# A nanobody on an archaeal FixG domain

The target is the archaeal FixG C-terminal immunoglobulin-like domain-containing protein: MIDIKTELNPMRLNIARREPVELMVEIENNSNKDQMISLTIQMGDQLAFDKGGRVGVQSKKITVFKAGERLRDYYNIFPRPNASKGQEIILITVDEHFNGSFQYVQSKKTKELVLRID

The starting binder is a nanobody (VHH): QVQLVESGGGLVQPGGSLRLSCAASGSLFKFYSHGWYRQAPGKQRELVAHISSFGITEYADSVKGRFTISRDNAKNTVYLQMNSLKPEDTAVYYCNEELAPPDYDPFNYGSPYDSWGQGTQVTVSS

In silico complex, binder last:
Amino acid sequence: MIDIKTELNPMRLNIARREPVELMVEIENNSNKDQMISLTIQMGDQLAFDKGGRVGVQSKKITVFKAGERLRDYYNIFPRPNASKGQEIILITVDEHFNGSFQYVQSKKTKELVLRID
Amino acid sequence: QVQLVESGGGLVQPGGSLRLSCAASGSLFKFYSHGWYRQAPGKQRELVAHISSFGITEYADSVKGRFTISRDNAKNTVYLQMNSLKPEDTAVYYCNEELAPPDYDPFNYGSPYDSWGQGTQVTVSS
């Protein structure tokens, strides 16, 4: 079973200051089997991974994610030019694959984050 | 659990047009890719049009130039505009919704976690 942990620092995005929020994503293989997985992080329409507001998705493919293995990554989150006060969603997906192909999905786990925009 | 409801099917003459709609529930609509599939009696379900979460469209050769997939994120709705309809387009049309990996090929993809609607019948005959 893949566990997904996340942290936002700071917890709120201030569009007037254009300061990024740091997103930490950690996945852990808490099963007794090696797994073939992909990790996908999708920004809602008001957010981007870059200051220019162009990159809305990040992904990582792991051919062998060993039993007990942990991966921790950090991302900067920026407001896009259309951002406004309220809330936006960040969606994190881990796909477990089979038959040696990233085109085949055996299981899927998602985590939805809500980021407040001031 | 996402719910998908297709509508807009019916009986039309050859050369006619129909617009199918697929209404989806849930706040995550914009994160999904969407497809229109069709199944004629005795045949396997086939993908006819696909739109990624970023708006990239792909079509089966048999419908290219005649069908247009689109979506409206504000209405959580996917559309299939079908023009120049032919008898061989007769089928039940299904929409689906999927959180697919960014580089998947919709025409060569297998996942047990697709969400499907109940379908809408399109009949093209004189």

The site is mostly a face of target strands, where nonpolar Val57, Ile89 and Leu91 lie among polar residues such as Thr40, Gln42, Ser59, Lys61 and Lys108. Target loops contribute Gly44, Asp45 and the stretch Gln103, Tyr104, Val105.

Every structure and binding outcome here is computed, and none is measured. Residues are numbered sequentially along each chain, with no antibody numbering scheme. Replacements are always in the binder, and each mutant is made from and compared with the baseline, the best design so far.

## CDR2 and CDR1 on the strand face

Q: Should Phe54→Tyr go into the affinity-maturation round?

A: It is optional; predicted binding seems unaffected, so the baseline stands. Either ring at this CDR2 position rests against target Val57, and the added hydroxyl finds no steady partner in this model.

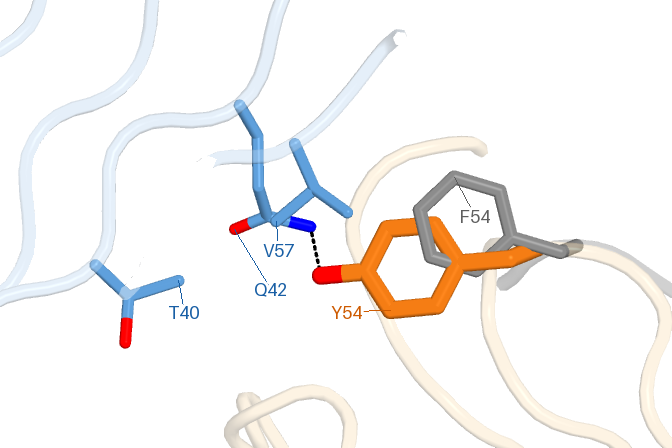
Phe54→Tyr beside target Thr40, Gln42 and Val57, with the old side chain gray, the new one orange and target residues blue. Here and below, any dashes link polar atoms that lie close in one sampled model; the text counts only contacts that most of the models share.

Q: What is the verdict on Phe31→Leu?

A: Strongly detrimental, by prediction. In CDR1, Phe31 lies against target Gln42, Met43, Gly44, Ile89 and Leu91. Leucine keeps the backbone hydrogen bond to target Gln42 but stops packing against that residue and Gly44, while CDR3 loses contacts with target Val105. A broad, flat ring probably covers this patch better than a smaller branched chain.

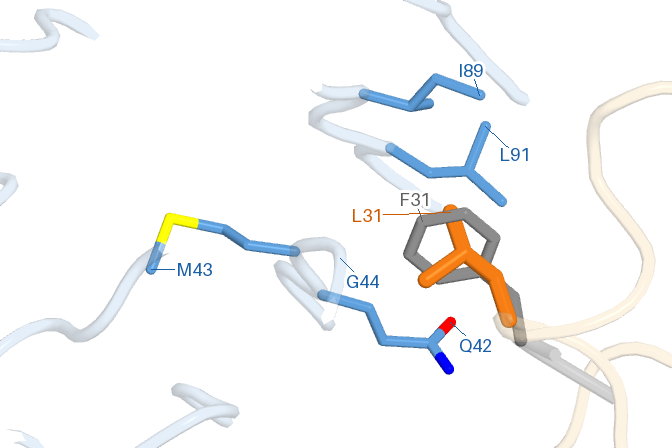
Phe31→Leu among target Gln42, Met43, Gly44, Ile89 and Leu91.

## Charged residues in CDR3 and CDR1

Q: How does the Asp105→Ser mutant bind compared with the baseline?

A: It is predicted to bind more weakly. Asp105 in CDR3 makes a backbone hydrogen bond to target Gln103, whereas serine makes no lasting contact. Binder Gly110 also loses its bond to target Val105, and binder Tyr113 leaves target Ser107. Aspartate may help hold CDR3 in shape.

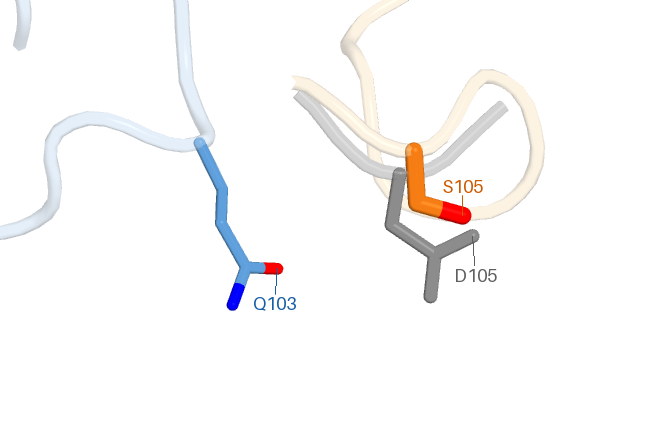
Asp105→Ser next to target Gln103.

Q: Which bin takes Lys30→Ser: stronger binder, weaker binder or no change?

A: No change is predicted, and lysine stays. Serine gives up the salt bridge from CDR1 to target Glu88. Binder Leu28 gains contact with target Glu112 as binder Tyr113 loses target Ser107. The charge pair seems to contribute little, as is common when water can reach one.

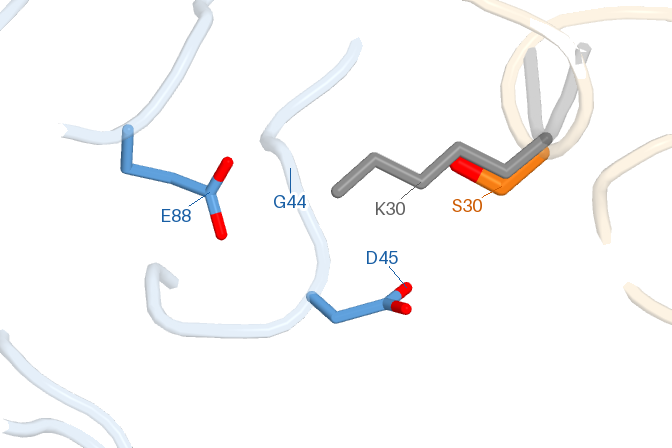
Lys30→Ser with target Gly44, Asp45 and Glu88.

Q: In which direction does Leu28→Phe + Lys30→Asp + Tyr104→Ser push binding?

A: Steeply downward in the prediction, with no dependable bound structure. In the baseline, Leu28 leans on target Ile89, Lys30 pairs with target Glu88, and the binder's Tyr104 only grazes target Gln103. Aspartate might be repelled by the acidic residue that lysine attracted, but the three replacements cannot be separated.

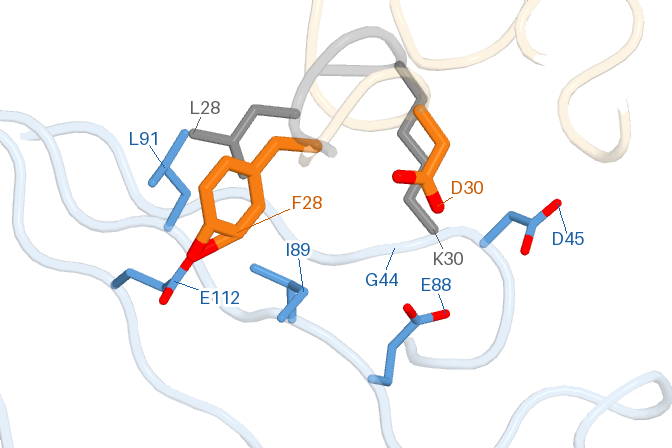
Leu28→Phe + Lys30→Asp near target Asp45, Glu88, Ile89 and Glu112.

Q: Should Asp103→Ser go forward to affinity maturation?

A: No; it is predicted to undermine binding severely. Asp103 in CDR3 forms a salt bridge with target Lys61, which neutral serine cannot do. However, the mutant has no reliable placement on the target, so the contacts cannot tell us whether that loss is the cause.

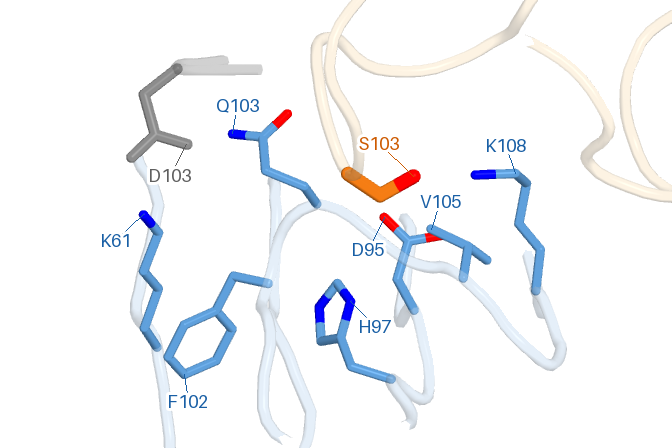
Asp103→Ser, laid onto the earlier design's pose, with target Lys61, Asp95, His97 and Gln103.

## CDR3 across the strands and the target loop

Q: How should we judge Leu99→Met + Pro102→His + Tyr113→Asn?

A: As highly detrimental to predicted binding, with no trustworthy complex. Three CDR3 contacts change together: Leu99 against target Leu91 and Lys108, Pro102 against target Val57 and Ser59, and Tyr113 against target Ser107. Losing proline's stiffness or tyrosine's broad ring could matter, though neither is tested alone.

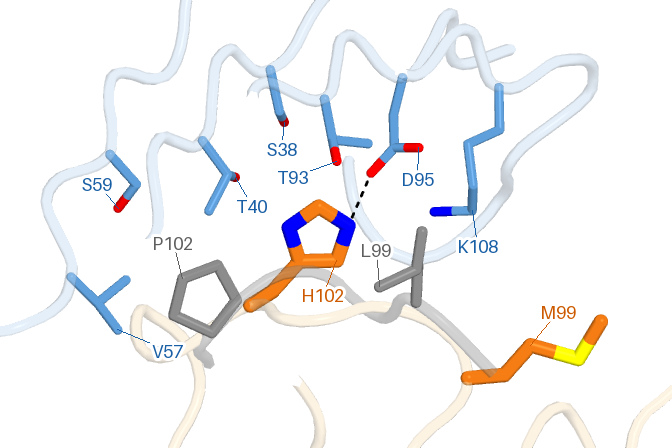
Leu99→Met + Pro102→His with target Val57, Ser59, Thr93 and Lys108.

Q: How does Gly110→Ile bind relative to the baseline?

A: More tightly, according to the model, and it becomes the baseline. Glycine in CDR3 pairs backbone to backbone with target Val105. Isoleucine keeps that bond, adds another with target Gln103 and packs against target Tyr104. Its branched side chain favors an extended backbone, which plausibly steadies the pairing while covering an aromatic neighbor.

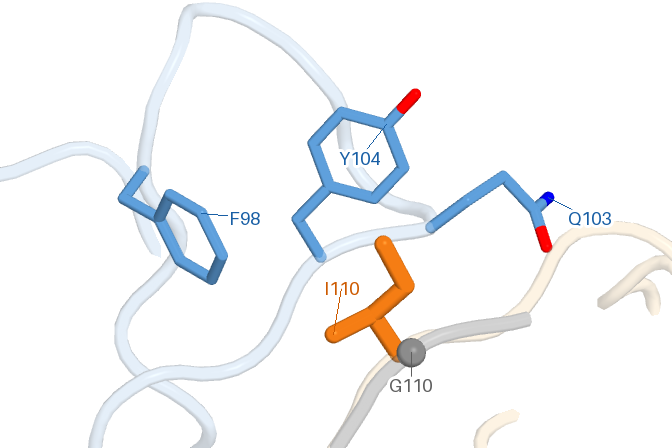
Gly110→Ile beside target Phe98, Gln103 and Tyr104.

Q: Is Phe31→Leu + Leu99→Phe + Ile110→Tyr a stronger binder, a weaker binder or no different?

A: A much weaker binder, the calculation says. Leu31 again misses target Gly44. Phe99 reaches target Thr40 and Gln42 but loses both packing and a backbone bond at target Lys108. Tyr110 keeps its backbone pairing while trading target Tyr104 for Phe98. New contacts elsewhere do not compensate. Phe31→Leu was costly alone, so the other two replacements remain unjudged.

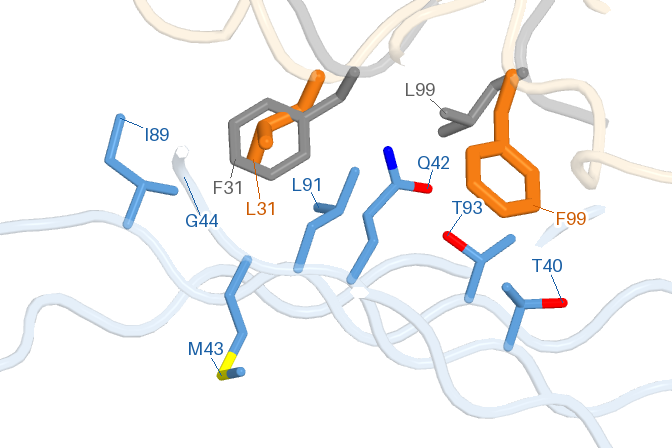
Phe31→Leu + Leu99→Phe with target Thr40, Gln42, Gly44, Leu91 and Thr93.

Q: Which way does Asp103→Gly move binding?

A: Nowhere; predicted binding stays about level, and aspartate remains. Glycine drops the salt bridge to target Lys61 and has no regular contact of its own, so the bridge looks dispensable here. Serine fared far worse on the earlier baseline. Ile110 may now secure the loop, but the contacts do not settle the difference.

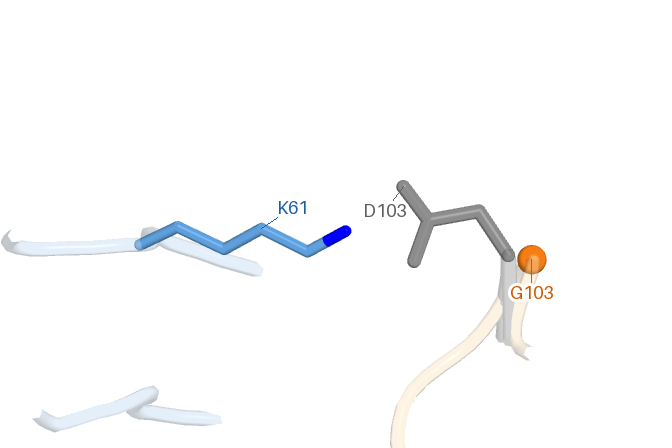
Asp103→Gly near target Lys61.

## Position 28 and the two flanks of CDR3

Q: Does Leu28→Phe belong in the affinity-maturation round?

A: No; it seems to reduce predicted binding. The CDR1 leucine touches target Ile89, and phenylalanine keeps that contact while reaching target Glu112. Touching more residues need not mean fitting better. The ring may be too bulky here, although the contacts show no clear cause.

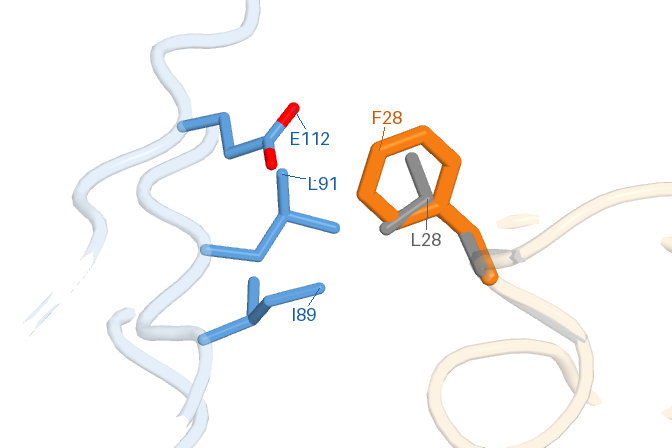
Leu28→Phe with target Ile89, Leu91 and Glu112.

Q: What is the verdict on Leu28→Lys + Asp105→Tyr + Tyr109→Leu?

A: Very detrimental in the model, which finds no convincing way to place the mutant. It brings a charge to the residue beside nonpolar target Ile89, replaces the aspartate bonded to target Gln103, and removes the CDR3 ring that lies on target Gln103 and Val105. Any of these could contribute.

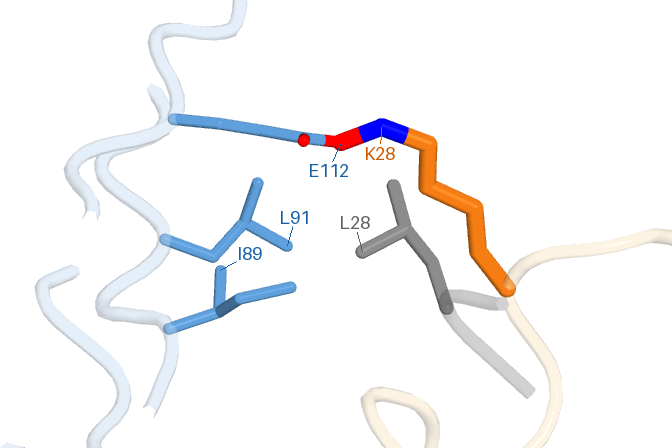
Leu28→Lys near target Ile89, Leu91 and Glu112.

Q: How does Glu98→Ile + Asn108→Leu + Tyr109→Phe compare with the baseline?

A: It is expected to bind more tightly, and all three CDR3 replacements are carried forward. Yet the contacts hardly change. Position 98 has no steady target partner before or after, position 108 still just brushes target Gln103 and Tyr104, and Phe109 sits on target Gln103 and Val105 as tyrosine did. Less polar side chains may stabilize the loop or be easier to bury, but none earns individual credit.

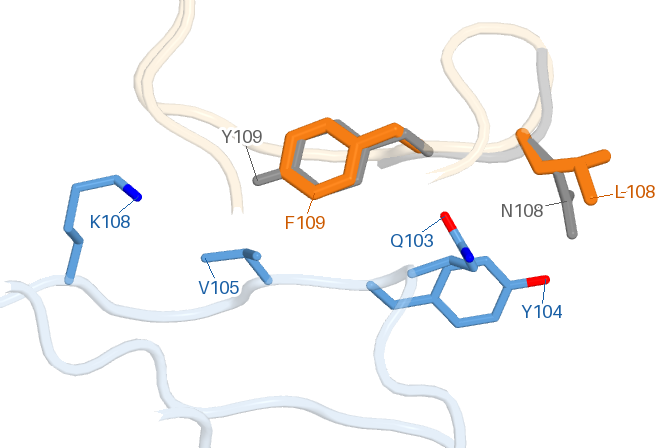
Tyr109→Phe + Asn108→Leu with target Gln103, Tyr104, Val105 and Lys108.

Q: Where do we sort Pro102→Val + Phe109→Arg + Ile110→Asn: stronger, weaker or unchanged?

A: Far weaker, as computed. Valine keeps proline's contact with target Ser59 but loses target Thr40. Arg109 and Asn110 make no stable contacts, so their packing and backbone pairing along target Gln103 to Val105 disappear. Binder Tyr113 also shifts its hydrogen bond from target Lys108 to Gln106. The result suggests that this loop prefers nonpolar partners, though the proline replacement may share the blame.

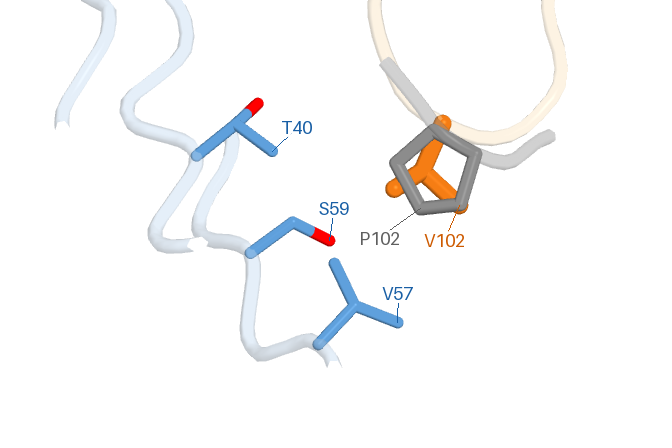
Pro102→Val over target Thr40, Val57 and Ser59.

Q: In which direction does Leu28→Met + Leu108→Tyr + Ser111→Asn take binding?

A: Downward, by prediction. Methionine extends beyond target Ile89 to Leu91 and Glu112, while positions 108 and 111 still only skim the target. Binder Tyr113 loses its packing on target Val105 and its bond to the backbone of target Lys108. Those losses may outweigh the wider reach in CDR1, but we cannot assign them to one replacement.

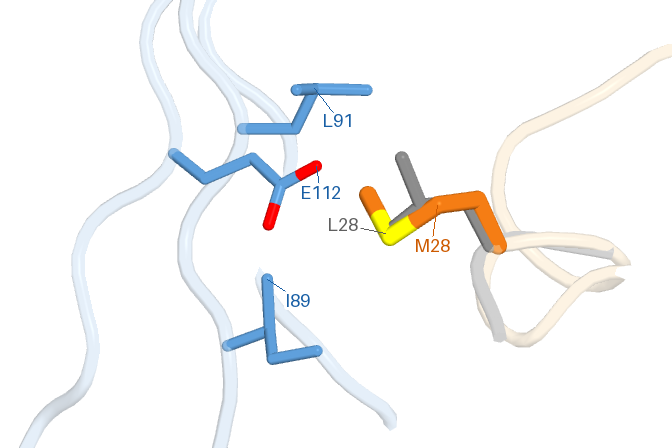
Leu28→Met with target Ile89, Leu91 and Glu112.

## Positions 103 and 54

Q: Should Asp103→Glu enter the affinity-maturation round?

A: It is optional; computed binding is about the same, and the baseline is kept. By now Asp103 only grazes target Lys61 and Gln103, and the longer glutamate grazes just the latter. Binder Pro102 gains a backbone hydrogen bond to target Lys61, with no evident benefit.

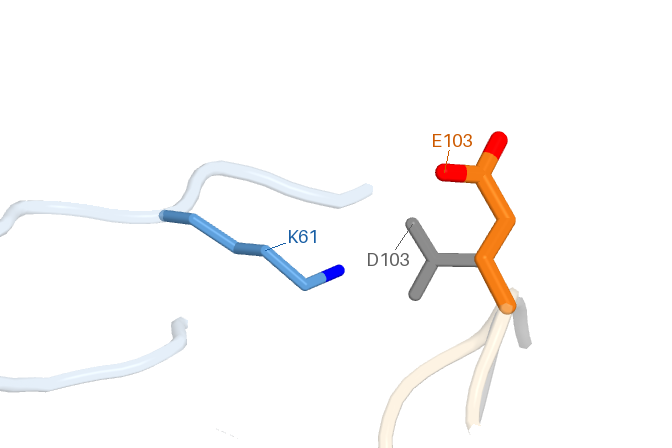
Asp103→Glu near target Lys61.

Q: And the verdict on Phe54→Tyr in the present baseline?

A: Beneficial in the prediction, so it joins the baseline. Tyrosine keeps target Val57 and now also packs against target Gln42, whose polar side chain is a reasonable neighbor for a hydroxyl-bearing ring. The bond from binder Pro102 to target Lys61 appears too, though it brought no gain with Asp103→Glu. Since tyrosine was neutral in the starting design, its value seems to depend on the CDR3 replacements made since.

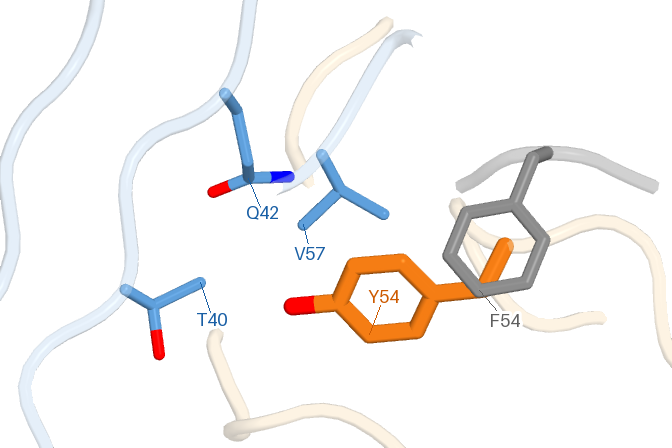
Phe54→Tyr with target Thr40, Gln42 and Val57.

Q: How does the Asp103→Asn mutant bind next to the baseline?

A: Much as the baseline does, in the model, so aspartate is retained. Both side chains make only glancing contact with target Gln103, and binder Pro102 loses its packing on target Thr40 at no clear cost. The charge at position 103 appears unnecessary in this setting.

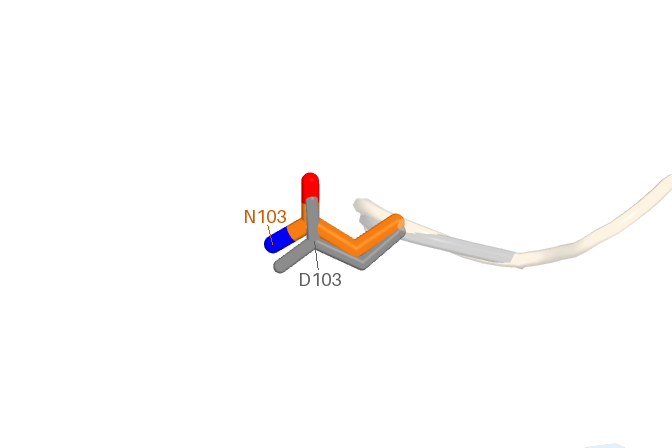
Close-up of Asp103→Asn, with no target residue near enough to be drawn.

## The whole interface

The best design combines Phe54→Tyr + Glu98→Ile + Asn108→Leu + Tyr109→Phe + Gly110→Ile. It is predicted to bind far better than the starting nanobody, and its interface is modelled with confidence.

Its sequence is: QVQLVESGGGLVQPGGSLRLSCAASGSLFKFYSHGWYRQAPGKQRELVAHISSYGITEYADSVKGRFTISRDNAKNTVYLQMNSLKPEDTAVYYCNEILAPPDYDPFLFISPYDSWGQGTQVTVSS

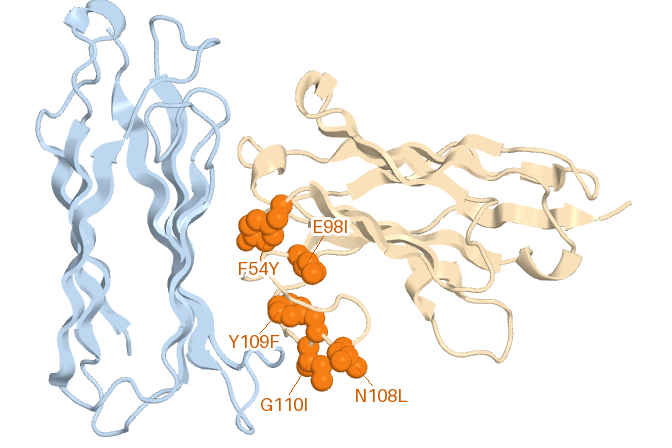
The final complex, with the target pale blue, the binder pale orange and side chains that differ from the start as orange spheres.

Q: What does this target want from a binder?

A: The predictions favor an aromatic ring, Phe31, on the patch running from target Gln42 and Gly44 to Ile89 and Leu91, with a modestly sized Leu28 beside target Ile89. Along target Gln103 to Val105, they favor backbone pairing supported by nonpolar side chains, Ile110 and Phe109, with Asp105 bonding to target Gln103. With that CDR3 in place, Tyr54 is preferred across target Gln42 and Val57.

Binder Leu99, Pro102 and Tyr113 cover the strands between these patches. They look worth keeping, although they were only changed in combinations. The salt bridges from binder positions 30 and 103 seem to count for little.

The predictions argue against leucine at binder position 31, phenylalanine at 28 and serine at 105. Serine at 103 also fared badly on the starting design, for reasons that remain unclear. More tentatively, they discourage charged or small polar side chains at 109 and 110.